Engineer: The site on this S1 motif domain-containing protein from Streptosporangiaceae mixes greasy helix side chains and a tryptophan with charged and polar groups. How can an antibody Fv cover the former while satisfying the latter?

The target: MSTPTETAPTIGRIVHYKLSGHDVSMINLESMQSFGGQSVIRSPAKLGDVLPAIITRTYEGSGSAVNLQVFLDGNHSYWATSRSQGTDHGQWSWPTRA

The starting Fv: VH: DVQLQESGPSLVKPSQTLSLTCSVTGDSITDGLRSWIRKFPGNRLEYMGYVDYEEEKDYNPSLKSRISITRDTSKNQYYLDLNSVTTEDTATYYCANGGFVYWGQGTLVTVSA VL: DIVLTQSPATLSVTPGNSVSLSCRASQSLNKKLHWYQQKSHESPRLLIKFASKSMSGIPSRFSGSGSGTDFTLSINSVETEDFGMYFCQQVQDEDTTFGGGTKLEIK

Computed backbone of the complex, before any changes:
Amino acid sequence: MSTPTETAPTIGRIVHYKLSGHDVSMINLESMQSFGGQSVIRSPAKLGDVLPAIITRTYEGSGSAVNLQVFLDGNHSYWATSRSQGTDHGQWSWPTRA
Amino acid sequence: DVQLQESGPSLVKPSQTLSLTCSVTGDSITDGLRSWIRKFPGNRLEYMGYVDYEEEKDYNPSLKSRISITRDTSKNQYYLDLNSVTTEDTATYYCANGGFVYWGQGTLVTVSA
Amino acid sequence: DIVLTQSPATLSVTPGNSVSLSCRASQSLNKKLHWYQQKSHESPRLLIKFASKSMSGIPSRFSGSGSGTDFTLSINSVETEDFGMYFCQQVQDEDTTFGGGTKLEIK
Repeated sequence: MSTPTETAPTIGRIVHYKLSGHDVSMINLESMQSFGGQSVIRSPAKLGDVLPAIITRTYEGSGSAVNLQVFLDGNHSYWATSRSQGTDHGQWSWPTRA
Repeated sequence: DVQLQESGPSLVKPSQTLSLTCSVTGDSITDGLRSWIRKFPGNRLEYMGYVDYEEEKDYNPSLKSRISITRDTSKNQYYLDLNSVTTEDTATYYCANGGFVYWGQGTLVTVSA
Repeated sequence: DIVLTQSPATLSVTPGNSVSLSCRASQSLNKKLHWYQQKSHESPRLLIKFASKSMSGIPSRFSGSGSGTDFTLSINSVETEDFGMYFCQQVQDEDTTFGGGTKLEIK
């Protein structure tokens, strides 16, 4: 049953996504670089960062679950799968209008 | 430089609570996720769960009814409590960071009457 | 529940020869798969992150390939220090899972 204010998610829609702790760990691990034989972390993601994302897949019977391509600030994106709608960590939400 | 070390009892009786401590040096536990993983006899690895720097937690669904992962930032330690253990909980227990880059040395816990 | 199936369970090799270890996922992971080495009496060591990216300090004879559901860890010219267990791990789900492992042993 949908909420009274929500449009069903569809592929190609732009949303906001709040990073979970797992997402942060994976993004920062992917960003880790070797320099002079030592690992260097560049521009680490932080828990609770809210980033733009595009819906790349929806799931029937899973309510608000979608896959997202999350756009990091810089040259990277992050693929987040099976994420439900909401405002908590690891959830997506419709952007507020400006 | 970054080091994690597990500590706690090596023998626990069935139905008791298994309690372990991970001590972290060279890094603040407020800088990422802190995880527990275990390896059973026969080399099967199982992710148990994490606690993060804002006290959010994720537990393996198979354990969620009896597991607790907590932290104490003043001691730079985090903890595993596994309730109501059986002999099937005999394993080597590891603590690790969220990226699974840094692991403790592991501690064998035997559950035996 | 993402199941990872590693094959073979045991791989016997003469040092100097090359091997490939397989990990197959029950659903697409894209590149969200890691490879670990665990030698006797040691903790797991992350070798390859995100299917194909080597960690710092890992010998160049180790490489990873694959995407989606089929992944391979290749070891060119195996050395005696390489014997041990190898595990894959999916990190698509927050409830990450590991494969059953491949034991690499001397032939």

Analyst: Numbering is sequential along each chain. All structures and binding shifts here are computed, with no measurement to confirm them.

Engineer: The first round is heavy-chain F100T with light-chain S28A. Phe100 grazes target Met26, and Ser28 grazes target Trp79. How does binding shift?

Analyst: Predicted binding drops sharply, and no reliable pose emerges. Phe100 may support the loop structure, but either change could be responsible.

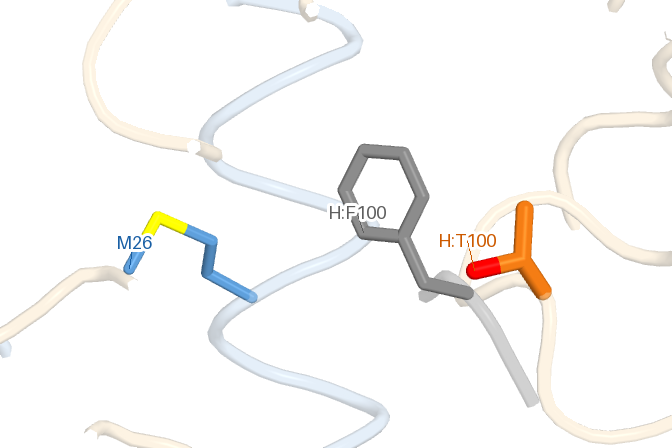
Heavy-chain F100T near target Met26, with the old side chain gray, the new orange and the target blue. Throughout, dashed lines are the polar contacts of just the one model drawn; the discussion ignores those that don't recur across predictions.

Engineer: Should I prioritize light-chain K32Y/V91S? Lys32 lies against target Trp79 and hydrogen-bonds its backbone, close to target Arg83. Val91 touches target Met26, and its backbone bonds to target His22.

Analyst: Yes, predicted binding rises, making this the running best. Tyr32 rests on target Met26, Ser91 keeps valine's contacts, and light-chain Lys31 gains a salt bridge to target Glu30. Removing a positive charge near Arg83 plausibly helps, though the two changes aren't separated.

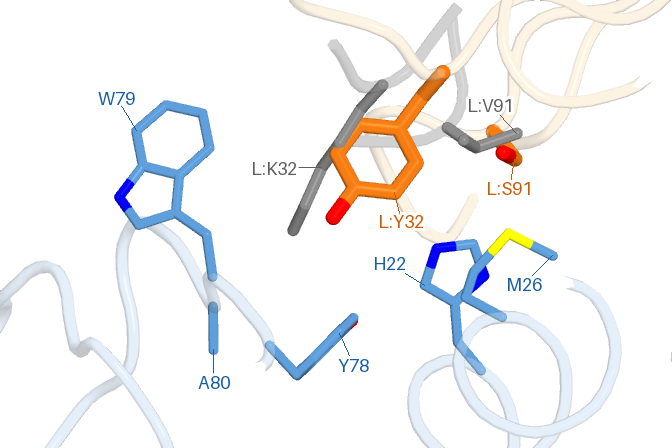
Light-chain K32Y/V91S with target His22, Met26, Tyr78 and Trp79.

Engineer: Does light-chain S54R make it stick better? Ser54 has no lasting target contact.

Analyst: No, modelled binding stays roughly level, so the serine stays. Arginine finds no partner either.

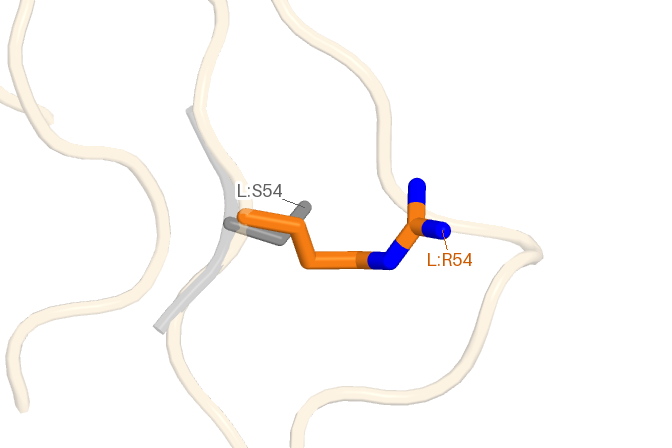
Light-chain S54R, with no target residue near enough to draw.

Engineer: Light-chain Phe50 sits against target Met26, Leu29 and Glu30. Does F50Y enhance affinity?

Analyst: No, predicted affinity is greatly diminished, with no dependable pose. There may be no room for an added hydroxyl against this helix.

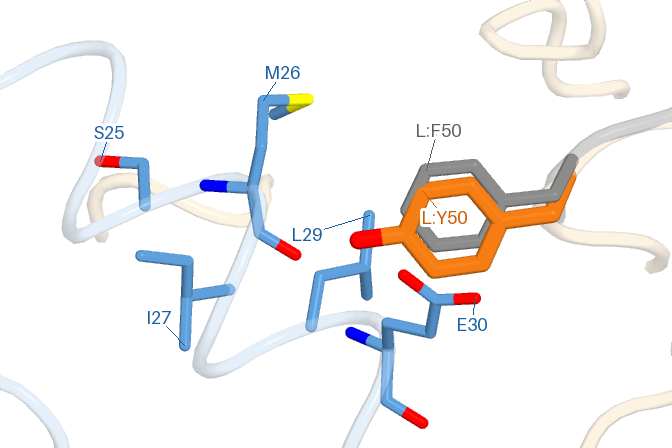
Light-chain F50Y, overlaid on the earlier pose, with target Met26, Leu29 and Glu30.

Engineer: What about light-chain F50L there, with heavy-chain G98Y? The backbone of Gly98 hydrogen-bonds to target Ser25.

Analyst: Computed binding shifts downward. Tyr98 leans on target His22 and Ser25 without that bond, and Leu50 reaches only target Glu30. Uncovering Met26 and Leu29 may cost something, but the tyrosine could too.

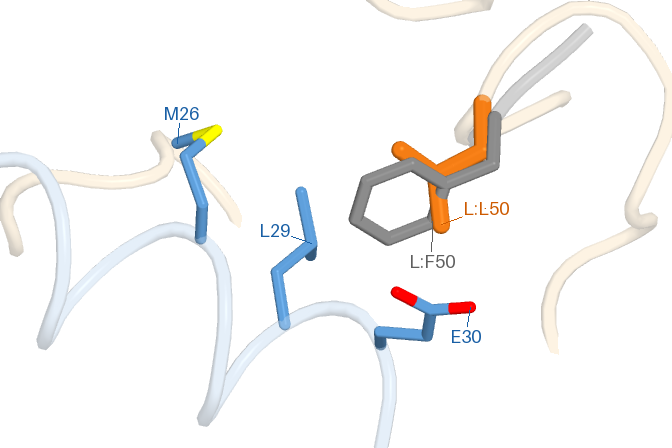
Light-chain F50L with target Met26, Leu29 and Glu30.

Engineer: Is heavy-chain Y53T with light-chain K53Q worth making? Tyr53 bonds to the backbone of target Leu47, and Lys53 forms a salt bridge with target Glu30.

Analyst: Yes, binding is predicted to rise, and both changes join the running best. Thr53 and Gln53 only brush those partners, so the contacts don't explain the gain.

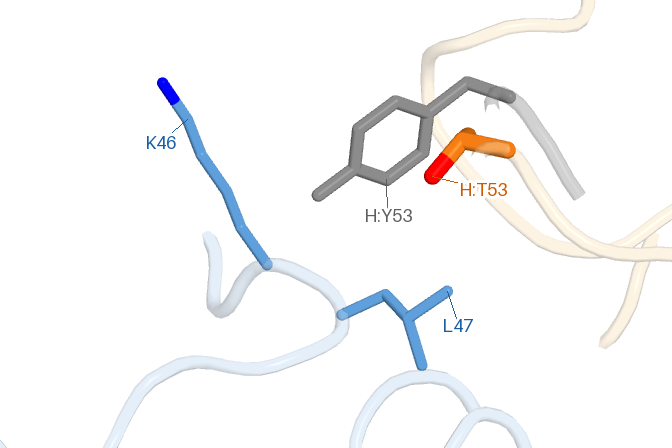
Heavy-chain Y53T with target Lys46 and Leu47.

Engineer: Light-chain Asn30 rests on target Trp79. Does N30H improve the grip?

Analyst: No, predicted binding holds about steady. Histidine rests on the same ring, apparently an even trade.

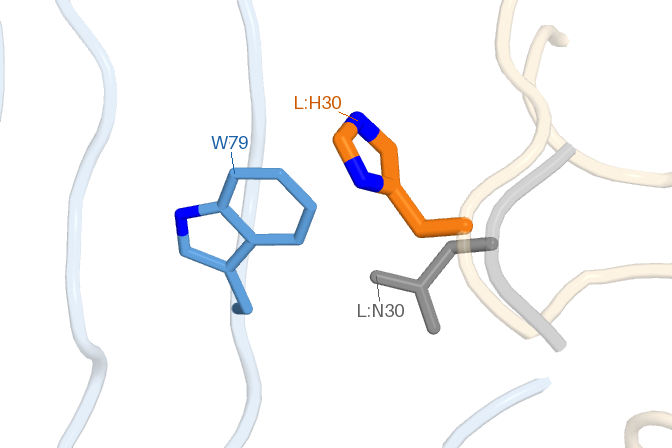
Light-chain N30H with target Trp79.

Engineer: Does light-chain L29V/N30H beat the running best? The binder's Leu29 makes no steady target contact.

Analyst: No, expected affinity is comparable. Val29 also stays clear and His30 still meets target Trp79. Light-chain Tyr32 gains a bond to Trp79's backbone, without evident benefit.

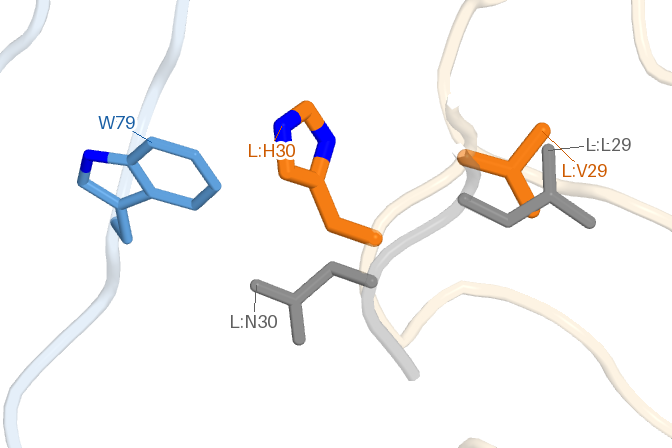
Light-chain L29V/N30H with target Trp79.

Engineer: And light-chain N30H with heavy-chain G99N? Gly99 skims target Ser25 and Leu29.

Analyst: Predicted binding hardly shifts, so none of the His30 variants is kept. Asn99 settles against target Leu29, perhaps offset by lost heavy-chain contacts with target Leu47 and His89.

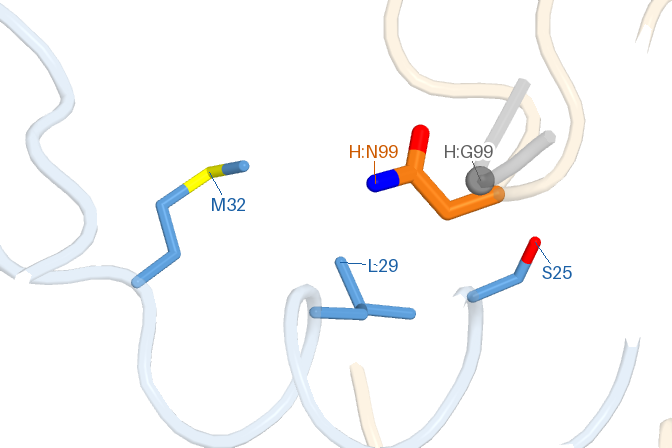
Heavy-chain G99N with target Ser25, Leu29 and Met32.

Engineer: Should I prioritize heavy-chain Y50M/E54D? Tyr50 lightly touches target Gly21 and His22, while Glu54 has no steady partner.

Analyst: No, computed binding falls. Asp54 hydrogen-bonds to target His89, but Met50 makes no lasting contact. Losing the ring beside the helix may outweigh the new bond.

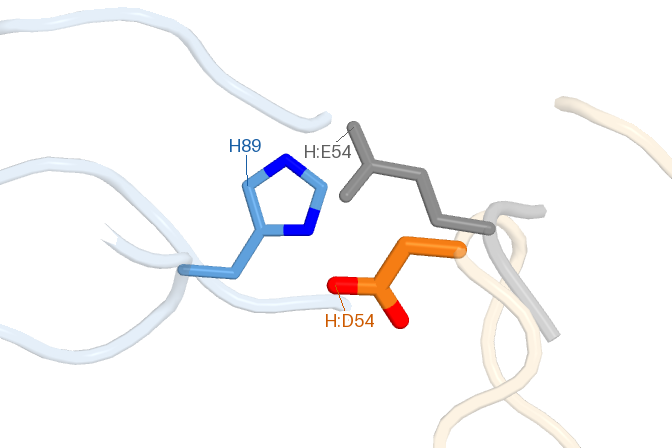
Heavy-chain E54D with target His89, the old binder overlaid on the new pose.

Engineer: Does light-chain K49L/D93Q bind better? Framework Lys49 lies on target Leu29 and bonds to the backbones of target Leu29 and Met32. Asp93 grazes target His22.

Analyst: No, it is predicted to stay about level and isn't adopted. Leu49 trades those bonds for contact with target Leu29 and Gln33, while Gln93 still grazes His22. Heavy-chain Tyr50 engages His22, possibly compensating.

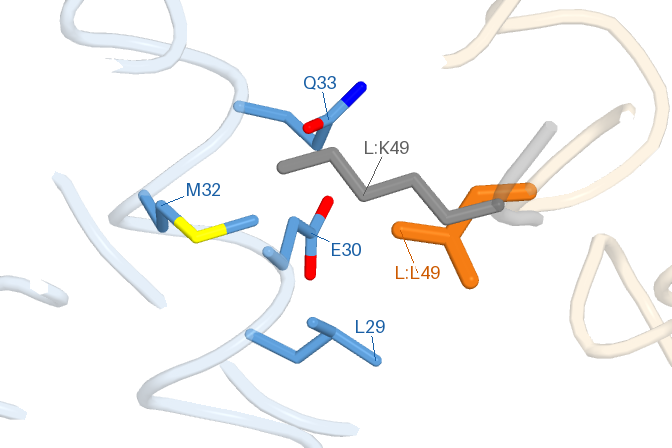
Light-chain K49L with target Leu29, Glu30, Met32 and Gln33.

Engineer: Does heavy-chain L33Y with light-chain S91H raise affinity? Leu33 covers target Gly21, and Ser91 contacts target His22 and Met26.

Analyst: No, modelled affinity is much lower. Tyr33 spreads over target Gly21, His22 and Ser25, and His91 keeps serine's contacts, but light-chain Gln92 loses its bond to target Thr81. The bulkier rings may crowd the helix.

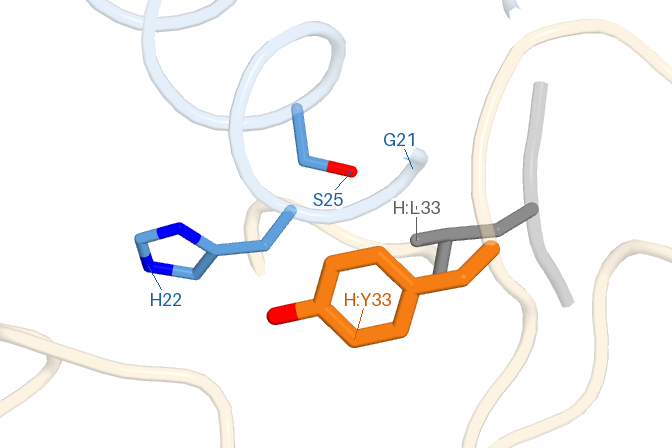
Heavy-chain L33Y with target Gly21, His22 and Ser25.

Engineer: How does binding shift with light-chain F50G, removing the ring that lies on target Met26, Leu29 and Glu30?

Analyst: Steeply downward in the prediction, with no trustworthy pose. Glycine presumably leaves that greasy patch bare.

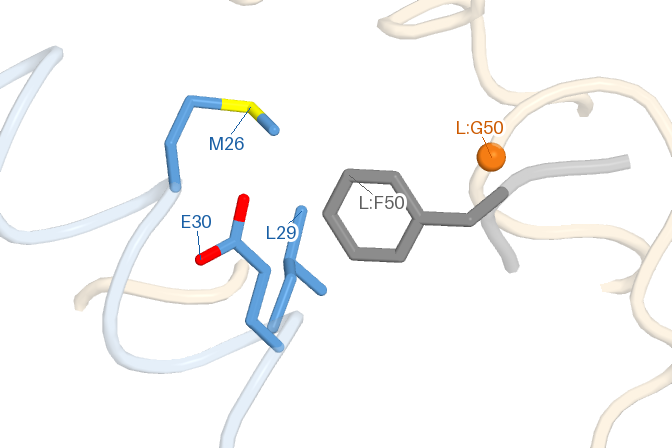
Light-chain F50G with target Met26, Leu29 and Glu30.

Engineer: Light-chain Gln92 hydrogen-bonds to target Thr81. Should I make Q92T?

Analyst: Yes, predicted binding rises, and it becomes the running best. Thr92 bonds to Thr81 through its own backbone. Heavy-chain Leu33 gains target Ser25, and heavy-chain Tyr50 gains target Gly21 and a bond to His22's backbone. The shorter side chain may let the Fv seat closer.

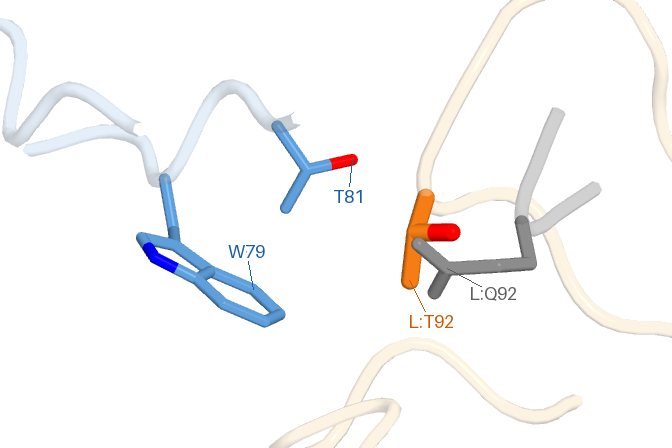
Light-chain Q92T with target Trp79 and Thr81.

Engineer: Does light-chain K31W/D93E stick better? Lys31 pairs with target Glu30, and Asp93's backbone now bonds to target His22.

Analyst: No, computed binding is far worse. Trp31 meets target Trp79 and Glu93 forms a salt bridge with target Arg83, but the Glu30 pairing and those new heavy-chain contacts vanish. The Fv may be pulled out of position.

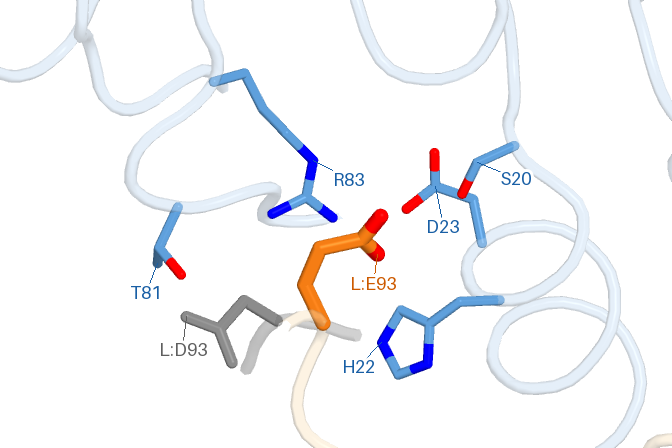
Light-chain D93E with target Ser20, His22, Asp23, Thr81 and Arg83.

Engineer: Is affinity enhanced by heavy-chain G98Q with light-chain M55I? Gly98 now just brushes target Ser25, as Met55 does target Met32.

Analyst: No, it is predicted to diminish. Gln98 reaches target Ser25 and Ile41, and Ile55 presses on Met32, but heavy-chain Tyr50 and light-chain Asp93 lose their bonds to target His22. A side chain at heavy-chain 98 may push the helix away, though neither variant there isolates this.

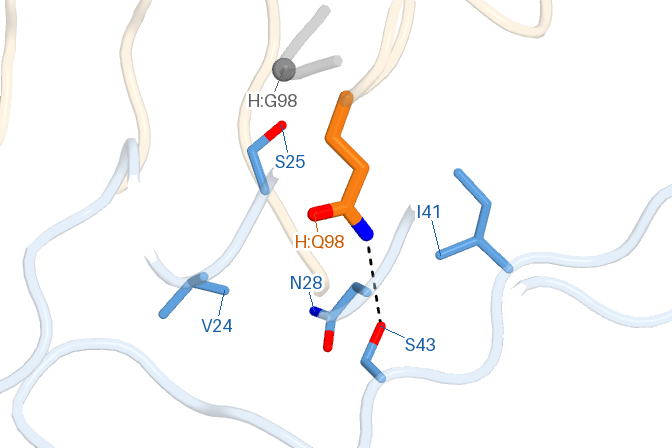
Heavy-chain G98Q with target Val24, Ser25, Asn28, Ile41 and Ser43.

Engineer: Light-chain Phe50 now covers target Leu29 and Glu30. Which way does F50V move binding?

Analyst: Far downward, by prediction, and no pose is convincing. Valine is hydrophobic but probably too short to replace the flat ring.

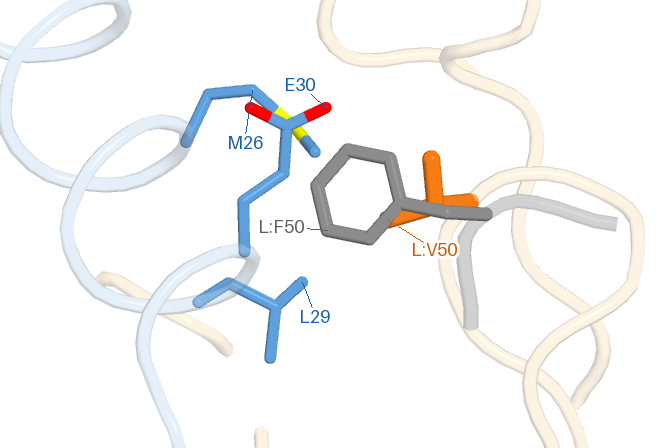
Light-chain F50V with target Met26, Leu29 and Glu30.

Engineer: Does light-chain N30L/Q53A deserve priority? Asn30 lies on target Trp79, and Gln53 skims target Glu30.

Analyst: No, expected binding falls heavily. Leu30 still meets Trp79, Ala53 has no steady contact, and heavy-chain Leu33 and Tyr50 lose contacts on the target helix. Why the penalty is so large is unclear.

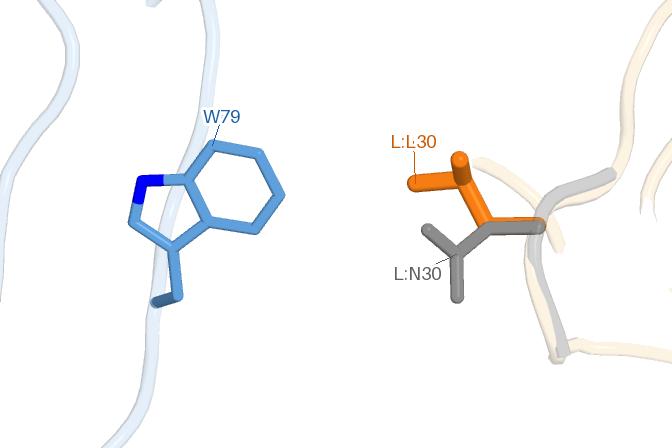
Light-chain N30L with target Trp79, the old binder overlaid on the new pose.

Engineer: Which design is best overall?

Analyst: The one with heavy-chain Y53T and light-chain K32Y/K53Q/V91S/Q92T. It is predicted to bind far better than the start, with a confidently modelled interface.

Its sequence: VH: DVQLQESGPSLVKPSQTLSLTCSVTGDSITDGLRSWIRKFPGNRLEYMGYVDTEEEKDYNPSLKSRISITRDTSKNQYYLDLNSVTTEDTATYYCANGGFVYWGQGTLVTVSA VL: DIVLTQSPATLSVTPGNSVSLSCRASQSLNKYLHWYQQKSHESPRLLIKFASQSMSGIPSRFSGSGSGTDFTLSINSVETEDFGMYFCQQSTDEDTTFGGGTKLEIK

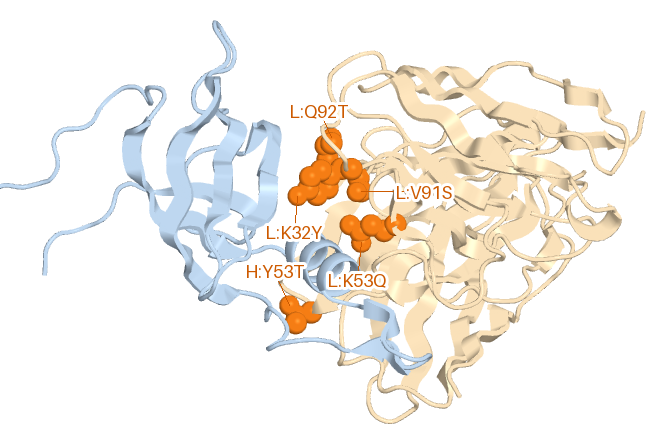
The final complex, target pale blue and binder pale orange, with changed side chains as orange spheres.

Engineer: So what does this target want?

Analyst: The predictions favor close coverage of its helical face. Keep light-chain Phe50 over target Leu29 and Glu30, since both smaller side chains and tyrosine fare poorly. Light-chain Lys31 supplies the countercharge to Glu30, while light-chain Asn30 and an uncharged aromatic Tyr32 meet target Trp79.

They also favor compact light-chain Ser91 and Thr92, whose backbones bond to target His22 and Thr81, with heavy-chain Leu33 and Tyr50 against target Gly21. Light-chain 49 and 54 appear more tolerant.

Be wary of adding bulk at heavy-chain 33 and 98 or light-chain 91, or of replacing heavy-chain Phe100, although that evidence comes from paired changes. Avoid chasing a new salt bridge or hydrogen bond at the expense of the existing fit around target His22.